# Side-chain chemistry of a minibinder for the exodeoxyribonuclease 7 small subunit

The site on the exodeoxyribonuclease 7 small subunit from Betaproteobacteria posed a problem of mixed chemistry. Its helices displayed nonpolar side chains, which favor burial, close to glutamates, which are costly to take out of water without a polar partner. A helical, 90-residue minibinder had to accommodate both. All structures and binding outcomes here were computed, and none came from an assay.

Target sequence: MPASKAKTSTKTGDKDTLEPTLSFEQAFAELEGIVAQMESGQMPLEASLEAYKRGNLLLGFCQQSLADVEQQVKVLNERQQLAPFNTND

Starting binder sequence: SPKKEAALALSIYEFGAKNVEKLDNKEMIKVLKMVFRFLRRYASPETVKRLERMIKKAEEAAGKDPEKARRLIKEALEEFYKTIKEIMNQ

Predicted complex (target, then binder):
Amino acid sequence: MPASKAKTSTKTGDKDTLEPTLSFEQAFAELEGIVAQMESGQMPLEASLEAYKRGNLLLGFCQQSLADVEQQVKVLNERQQLAPFNTND
Amino acid sequence: SPKKEAALALSIYEFGAKNVEKLDNKEMIKVLKMVFRFLRRYASPETVKRLERMIKKAEEAAGKDPEKARRLIKEALEEFYKTIKEIMNQ
Repeated sequence: MPASKAKTSTKTGDKDTLEPTLSFEQAFAELEGIVAQMESGQMPLEASLEAYKRGNLLLGFCQQSLADVEQQVKVLNERQQLAPFNTND
Repeated sequence: SPKKEAALALSIYEFGAKNVEKLDNKEMIKVLKMVFRFLRRYASPETVKRLERMIKKAEEAAGKDPEKARRLIKEALEEFYKTIKEIMNQ
């Protein structure tokens, strides 16, 4: 089988990848920087689109991180309780 | 572009509002500050001053009274939402 074509699309865009070691805190800091860049008001259209895409990528990472933690908590609660009610008594 | 900036600010607002119970007070204050950078450019000076004061009060409470800070953050989220709607309807 020849090499996968899906991996050879233009890969100069580091903007579409997240570092494997990215932390929640680092994602927030980068997002703050993007917001500051957009506030300056002097971005060309392409740069503004790139900033928007990167910002949403970072937000997606943050949301996924919180959803993963929430899912782990939900699974643990179900194993411990096995009851139809979920109270914090 | 103003439209892309508004869309990102709205996305950040929605992330914070959706996760207010999962994010701590410091993280929520960072969310409010990011959205505020957008709002301060388009809202009236009176509104900007009010929103800034709400963030400051939440920040001061966060060091002393976390439950009060949580209430102030939720109040700020409500006012931020109203302000976003006003800007988007103009």

Each candidate was made from, and compared with, the parent, meaning the best design up to that point. Substitutions always refer to the binder.

## The nonpolar stripe and its edges

Candidate 1 combined L23->Y, E27->V and R37->Y and was predicted to weaken binding greatly. In the parent, loop residue L23 lay against target F24 and L66. On helix 2, E27 touched target F28, while R37 met target V35 and formed a salt bridge with target E39. The variant could not be placed reliably on the target, so no new contacts explained the loss.

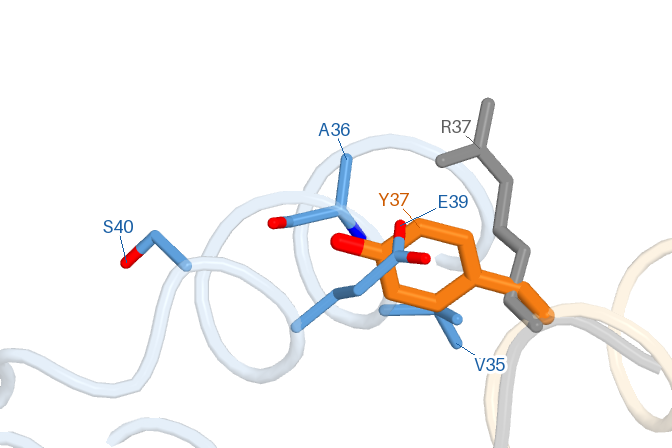
R37->Y, overlaid on the parent's pose near target V35, A36, E39 and S40, with the old side chain gray, the new one orange and target residues blue. Each close-up shows one of several predicted models, with close polar atoms joined by dashes; the text counts only contacts that most of the models share.

Candidate 2, E5->A, was expected to leave affinity about the same. This helix 1 position touched target M38 with either side chain, suggesting that the carboxylate added little. The parent kept E5.

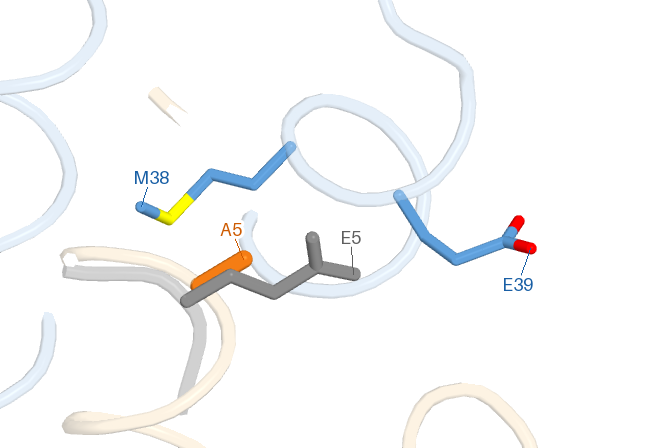
E5->A beside target M38 and E39.

In candidate 3, I12->T and L23->Q were predicted to diminish binding sharply. Binder I12 had rested against target L31 and L59, and binder L23 against target F24 and L66. Polar replacements probably suited these nonpolar patches poorly, but no dependable pose emerged and neither substitution was tested alone.

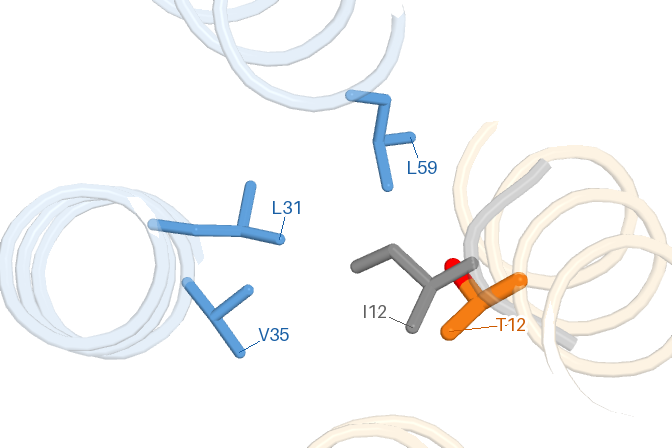
I12->T, overlaid on the parent's pose near target L31, V35 and L59.

Candidate 4 paired L23->I with R40->F and was expected to reduce affinity. Isoleucine moved the branch point of the side chain facing target F24 and L66, and phenylalanine removed the charge that had paired with target E39. The binding arrangement was uncertain, leaving the cause unresolved.

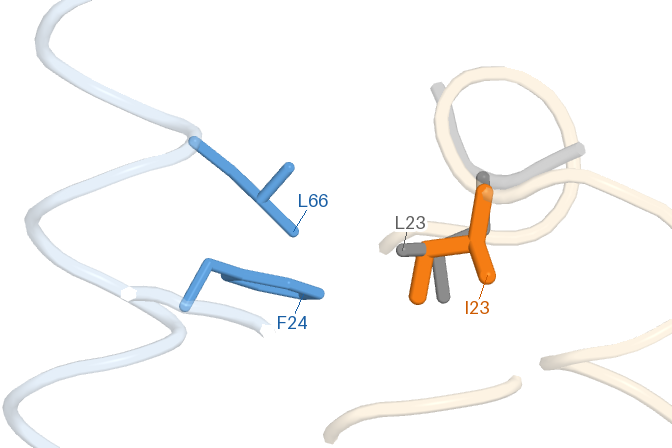
L23->I near target F24 and L66.

## The glutamates around target F28 and the patch at Y52

Candidate 5, K30->R, was predicted to boost binding greatly. On helix 2, lysine had simply leaned on target F28. Arginine kept that contact and formed salt bridges with target E25 and E32, while binder F38 gained contact with target V35. The broad guanidinium group plausibly offered hydrogen bonds that lysine had not made to this acidic rim. This candidate became the parent.

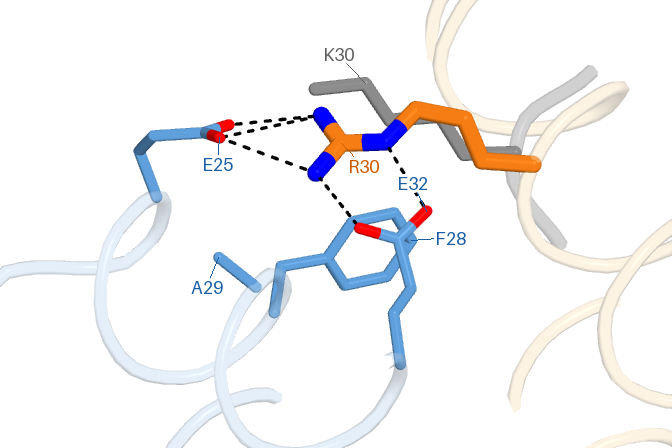
K30->R among target E25, F28, A29 and E32.

Candidate 6 introduced K4->I and E27->H, which together were predicted to strengthen binding. Where lysine had met only target Y52, isoleucine also reached S48 and L49. Histidine retained target F28, added F24 and hydrogen-bonded to E25, replacing a negative charge near that glutamate. Either change could have outweighed the lost backbone hydrogen bond from binder S1 to target S48. Both were carried forward.

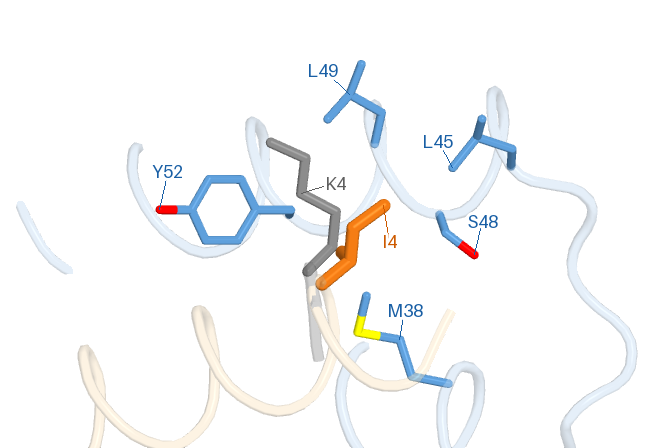
K4->I near target M38, L45, S48, L49 and Y52.

## The helix end at target V35, M38 and E39

With E5->N, D24->S and F38->L, candidate 7 was expected to enhance affinity. Asparagine hydrogen-bonded to the backbone of target M38, and serine grazed target T17 from a previously unengaged loop position. Binder F38 had no steady contact in this parent, whereas leucine settled against target V35 and M38, perhaps fitting better than the rigid ring. Binder R41 lost its hydrogen bond to the target backbone at M38 and gained one at S40, and binder F15 replaced L23 and H27 as the partner of target F24. All three substitutions entered the parent, their separate contributions unknown.

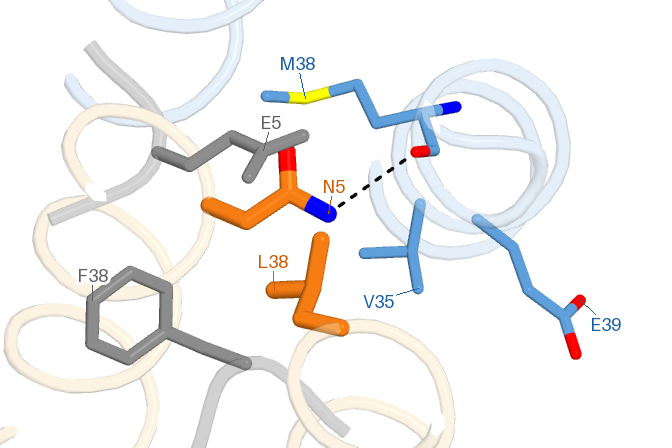
F38->L and E5->N beside target V35, M38 and E39.

Candidate 8, L38->E, was predicted to weaken binding. Glutamate only skimmed target V35, M38 and E39, and binder R41 lost its hold on target S40. The likely cost was exchanging nonpolar packing for a negative charge next to another carboxylate.

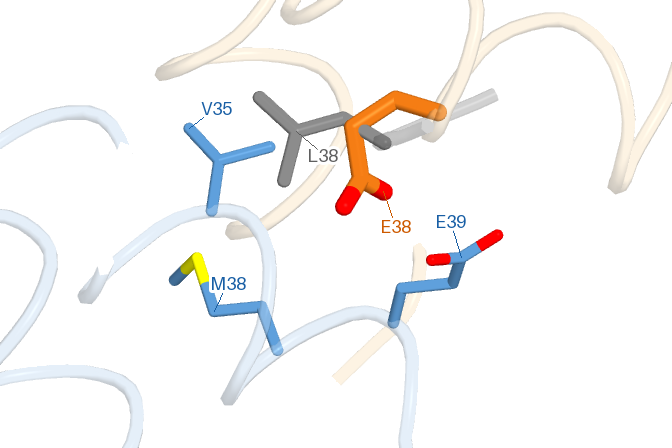
L38->E facing target V35, M38 and E39.

Candidate 9 carried N5->H, A7->G and R37->E, with little predicted effect on binding. Histidine touched target M38 without the backbone hydrogen bond, and glycine scarcely reached target Y52. Glutamate gave up contacts with target V35 and A36 and put like charges together at target E39. The contacts did not explain this tolerance, although the R37 salt bridge appeared dispensable. The parent was retained.

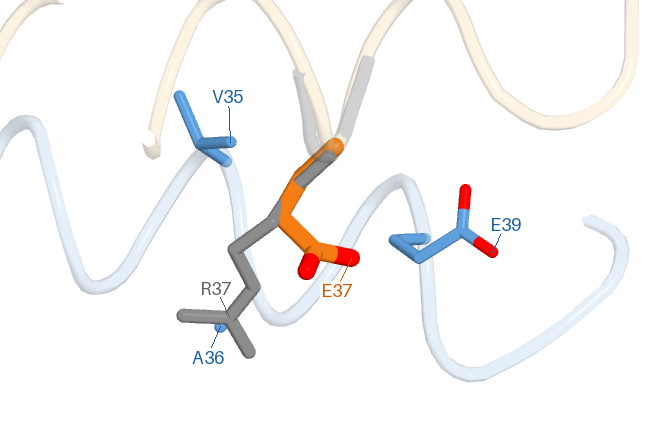
R37->E near target V35, A36 and E39.

For candidate 10, P2->M, R40->K and E52->R were expected to leave affinity essentially unchanged. Lysine preserved the salt bridge to target E39, while binder positions 2 and 52 had no stable target contact before or after. None was kept.

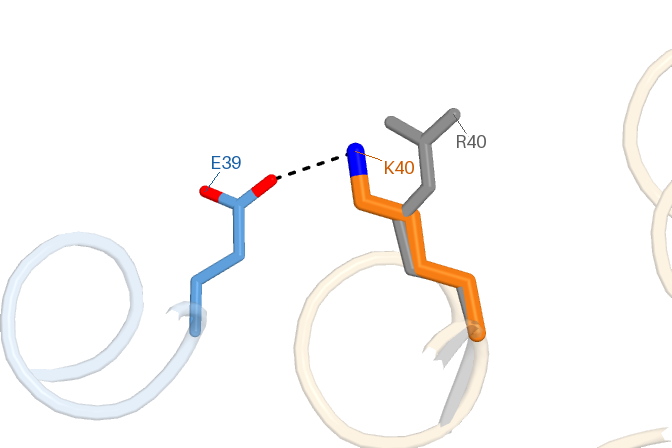
R40->K opposite target E39.

## The central face and its periphery

Candidate 11, R70->L, made no appreciable difference to predicted binding. Arginine on helix 4 had only brushed target T17, so little seemed to be at stake when leucine lost that contact. R70 stayed.

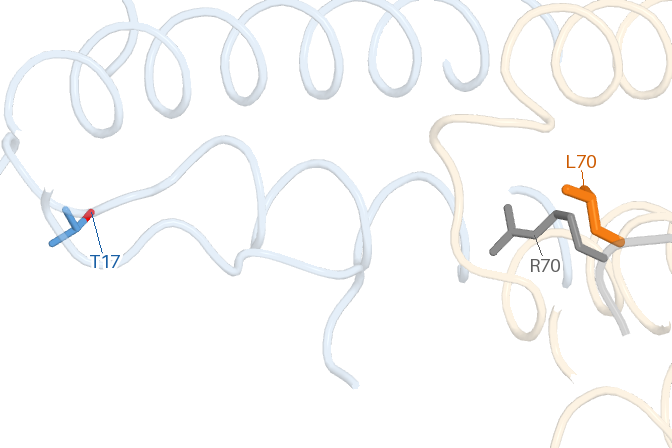
R70->L near target T17.

M34->F, in candidate 12, was predicted to preserve binding at about the parent's level. The ring covered the same target residues as methionine (F28, L31, E32 and V35), and binder R37 gained a salt bridge to target E32. This central patch apparently accepted either large nonpolar side chain, and the parent kept M34.

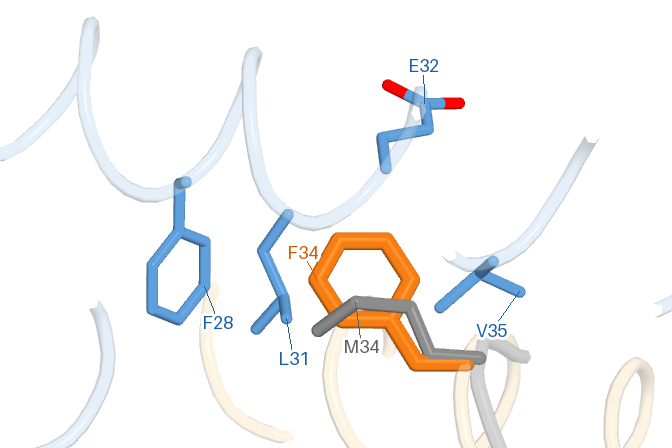
M34->F against target F28, L31, E32 and V35.

Candidate 13, N19->I, was expected to have much the same affinity and was not adopted. Isoleucine on helix 1 still met target L66 but could not make asparagine's hydrogen bond to target Q63, which also lost contact with binder K18. Those interactions may have been minor, or offset by new contacts from binder N25 and P66 to target D14 and G13.

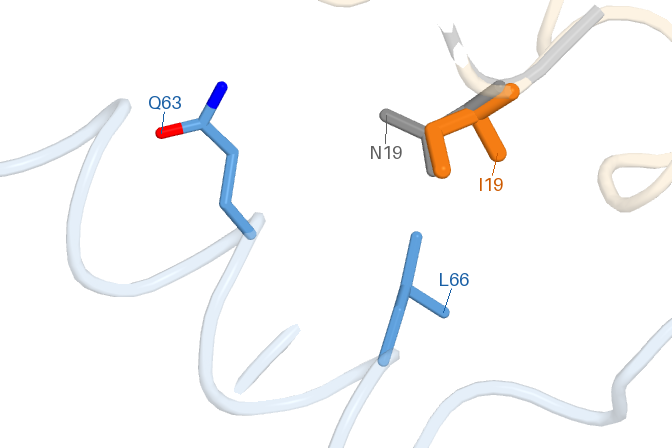
N19->I beside target Q63 and L66.

Candidate 14 joined R41->A with K56->R and left predicted binding about level. Alanine lost the hydrogen bond to the target S40 backbone and made only glancing contact with that region, while position 56 on helix 3 remained unengaged. The bond seemed to contribute little, and the parent stood.

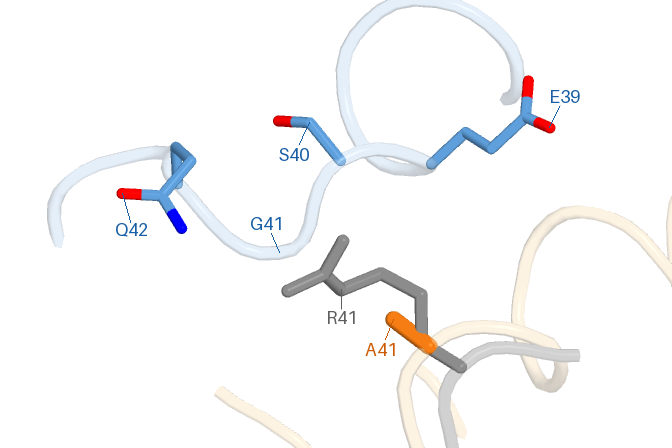
R41->A near target E39, S40, G41 and Q42.

## Helix 2 and the neighboring helix 1 positions

Candidate 15, with N19->H and L38->R, was predicted to diminish binding severely. Histidine touched target Q63 and L66 but lacked the hydrogen bond to Q63. Arginine still lay against target V35 and M38, while binder N5 and R41 lost their hydrogen bonds to the target backbone. Charge on this nonpolar patch was a plausible cause, as with L38->E, though histidine may have contributed.

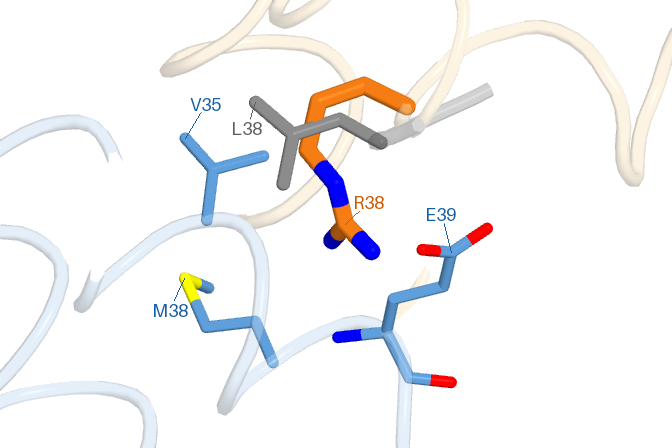
L38->R facing target V35, M38 and E39.

Together, L23->F, M34->F and R37->K in candidate 16 were expected to reduce affinity. Binder F23 reached target F24 as well as L66, and binder F34 kept methionine's partners. Lysine stayed near target V35 and E39 without a salt bridge, and binder R30 lost its bridge to target E32. Since M34->F alone had been neutral, the loss probably came from the other substitutions or their combination.

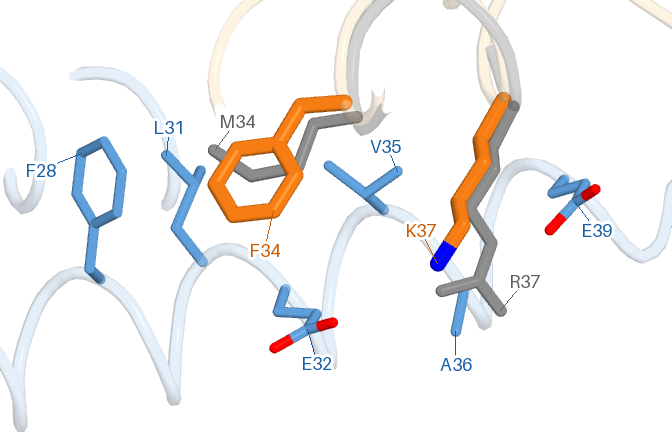
M34->F and R37->K along target F28, L31, E32, V35, A36 and E39.

Candidate 17 brought A7->R, L23->V and R30->Q and was predicted neither to strengthen nor to weaken binding appreciably. Binder positions 7 and 23 still met target Y52 and L66, respectively. Glutamine lost both salt bridges but stayed on target F28 and hydrogen-bonded to target E32. A polar link to that glutamate may therefore have mattered more than charge itself, although contacts gained elsewhere could have compensated. The parent was unchanged.

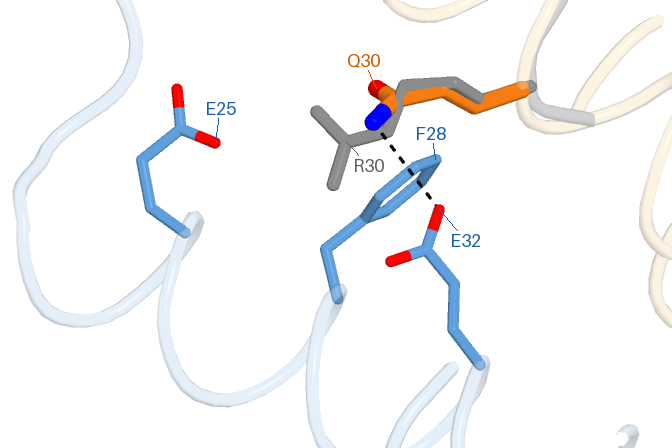
R30->Q among target E25, F28 and E32.

In candidate 18, E21->D and R40->K were expected to hold affinity roughly steady. Aspartate lightly touched target D16 in addition to T17, and lysine maintained the salt bridge to target E39. Both substitutions conserved charge, which likely explained the result, and neither was adopted.

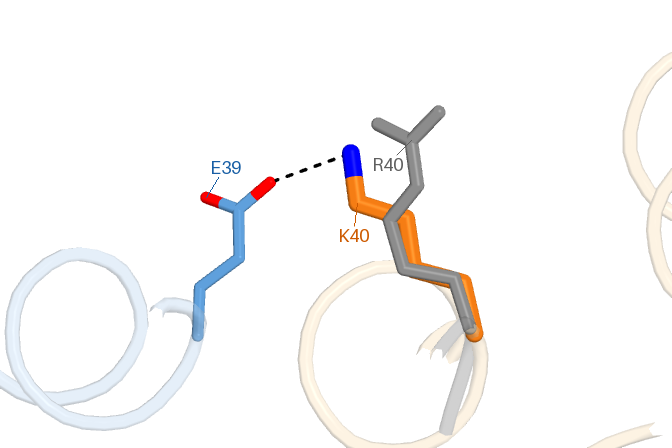
R40->K beside target E39.

## The whole interface

Candidate 7 was the best design overall. Its substitutions, K4->I, E5->N, D24->S, E27->H, K30->R and F38->L, were together predicted to strengthen binding greatly over the start.

Final binder sequence: SPKINAALALSIYEFGAKNVEKLSNKHMIRVLKMVFRLLRRYASPETVKRLERMIKKAEEAAGKDPEKARRLIKEALEEFYKTIKEIMNQ

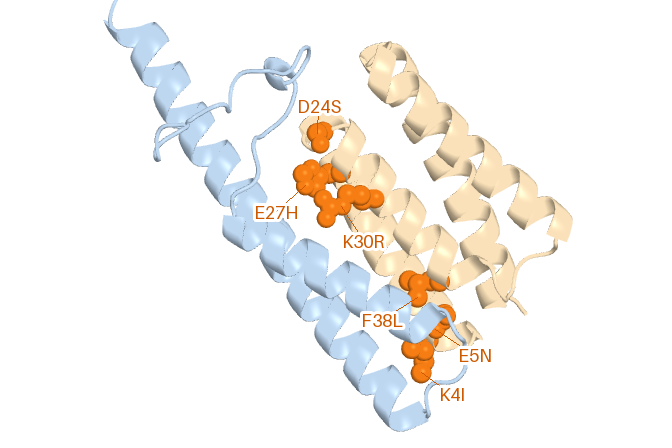
The final complex, with the target pale blue, the binder pale orange and side chains that differ from the start as orange spheres.

The predictions favored a nonpolar face built from two binder helices. On helix 1, I4 and L8 covered the region around target Y52, I12 met target L31 and L59, and F15 reached target F24, L59 and L66. Binder L23 continued this face through the loop, and V31, M34 and L38 covered the target from F28 to M38.

At the rim, the clearest preference was for arginine at binder position 30, beside target E25, F28 and E32, although glutamine was tolerated in one combination. The favored design also had hydrogen-bonding side chains at positions 5 and 27, while individual polar contacts from positions 19, 37 and 41 appeared replaceable. The predictions argued against charge at binder position 38 and, less directly, against making positions 12 and 23 polar together. Aromatic residues at position 23 also warranted caution, having appeared only in combinations expected to reduce affinity.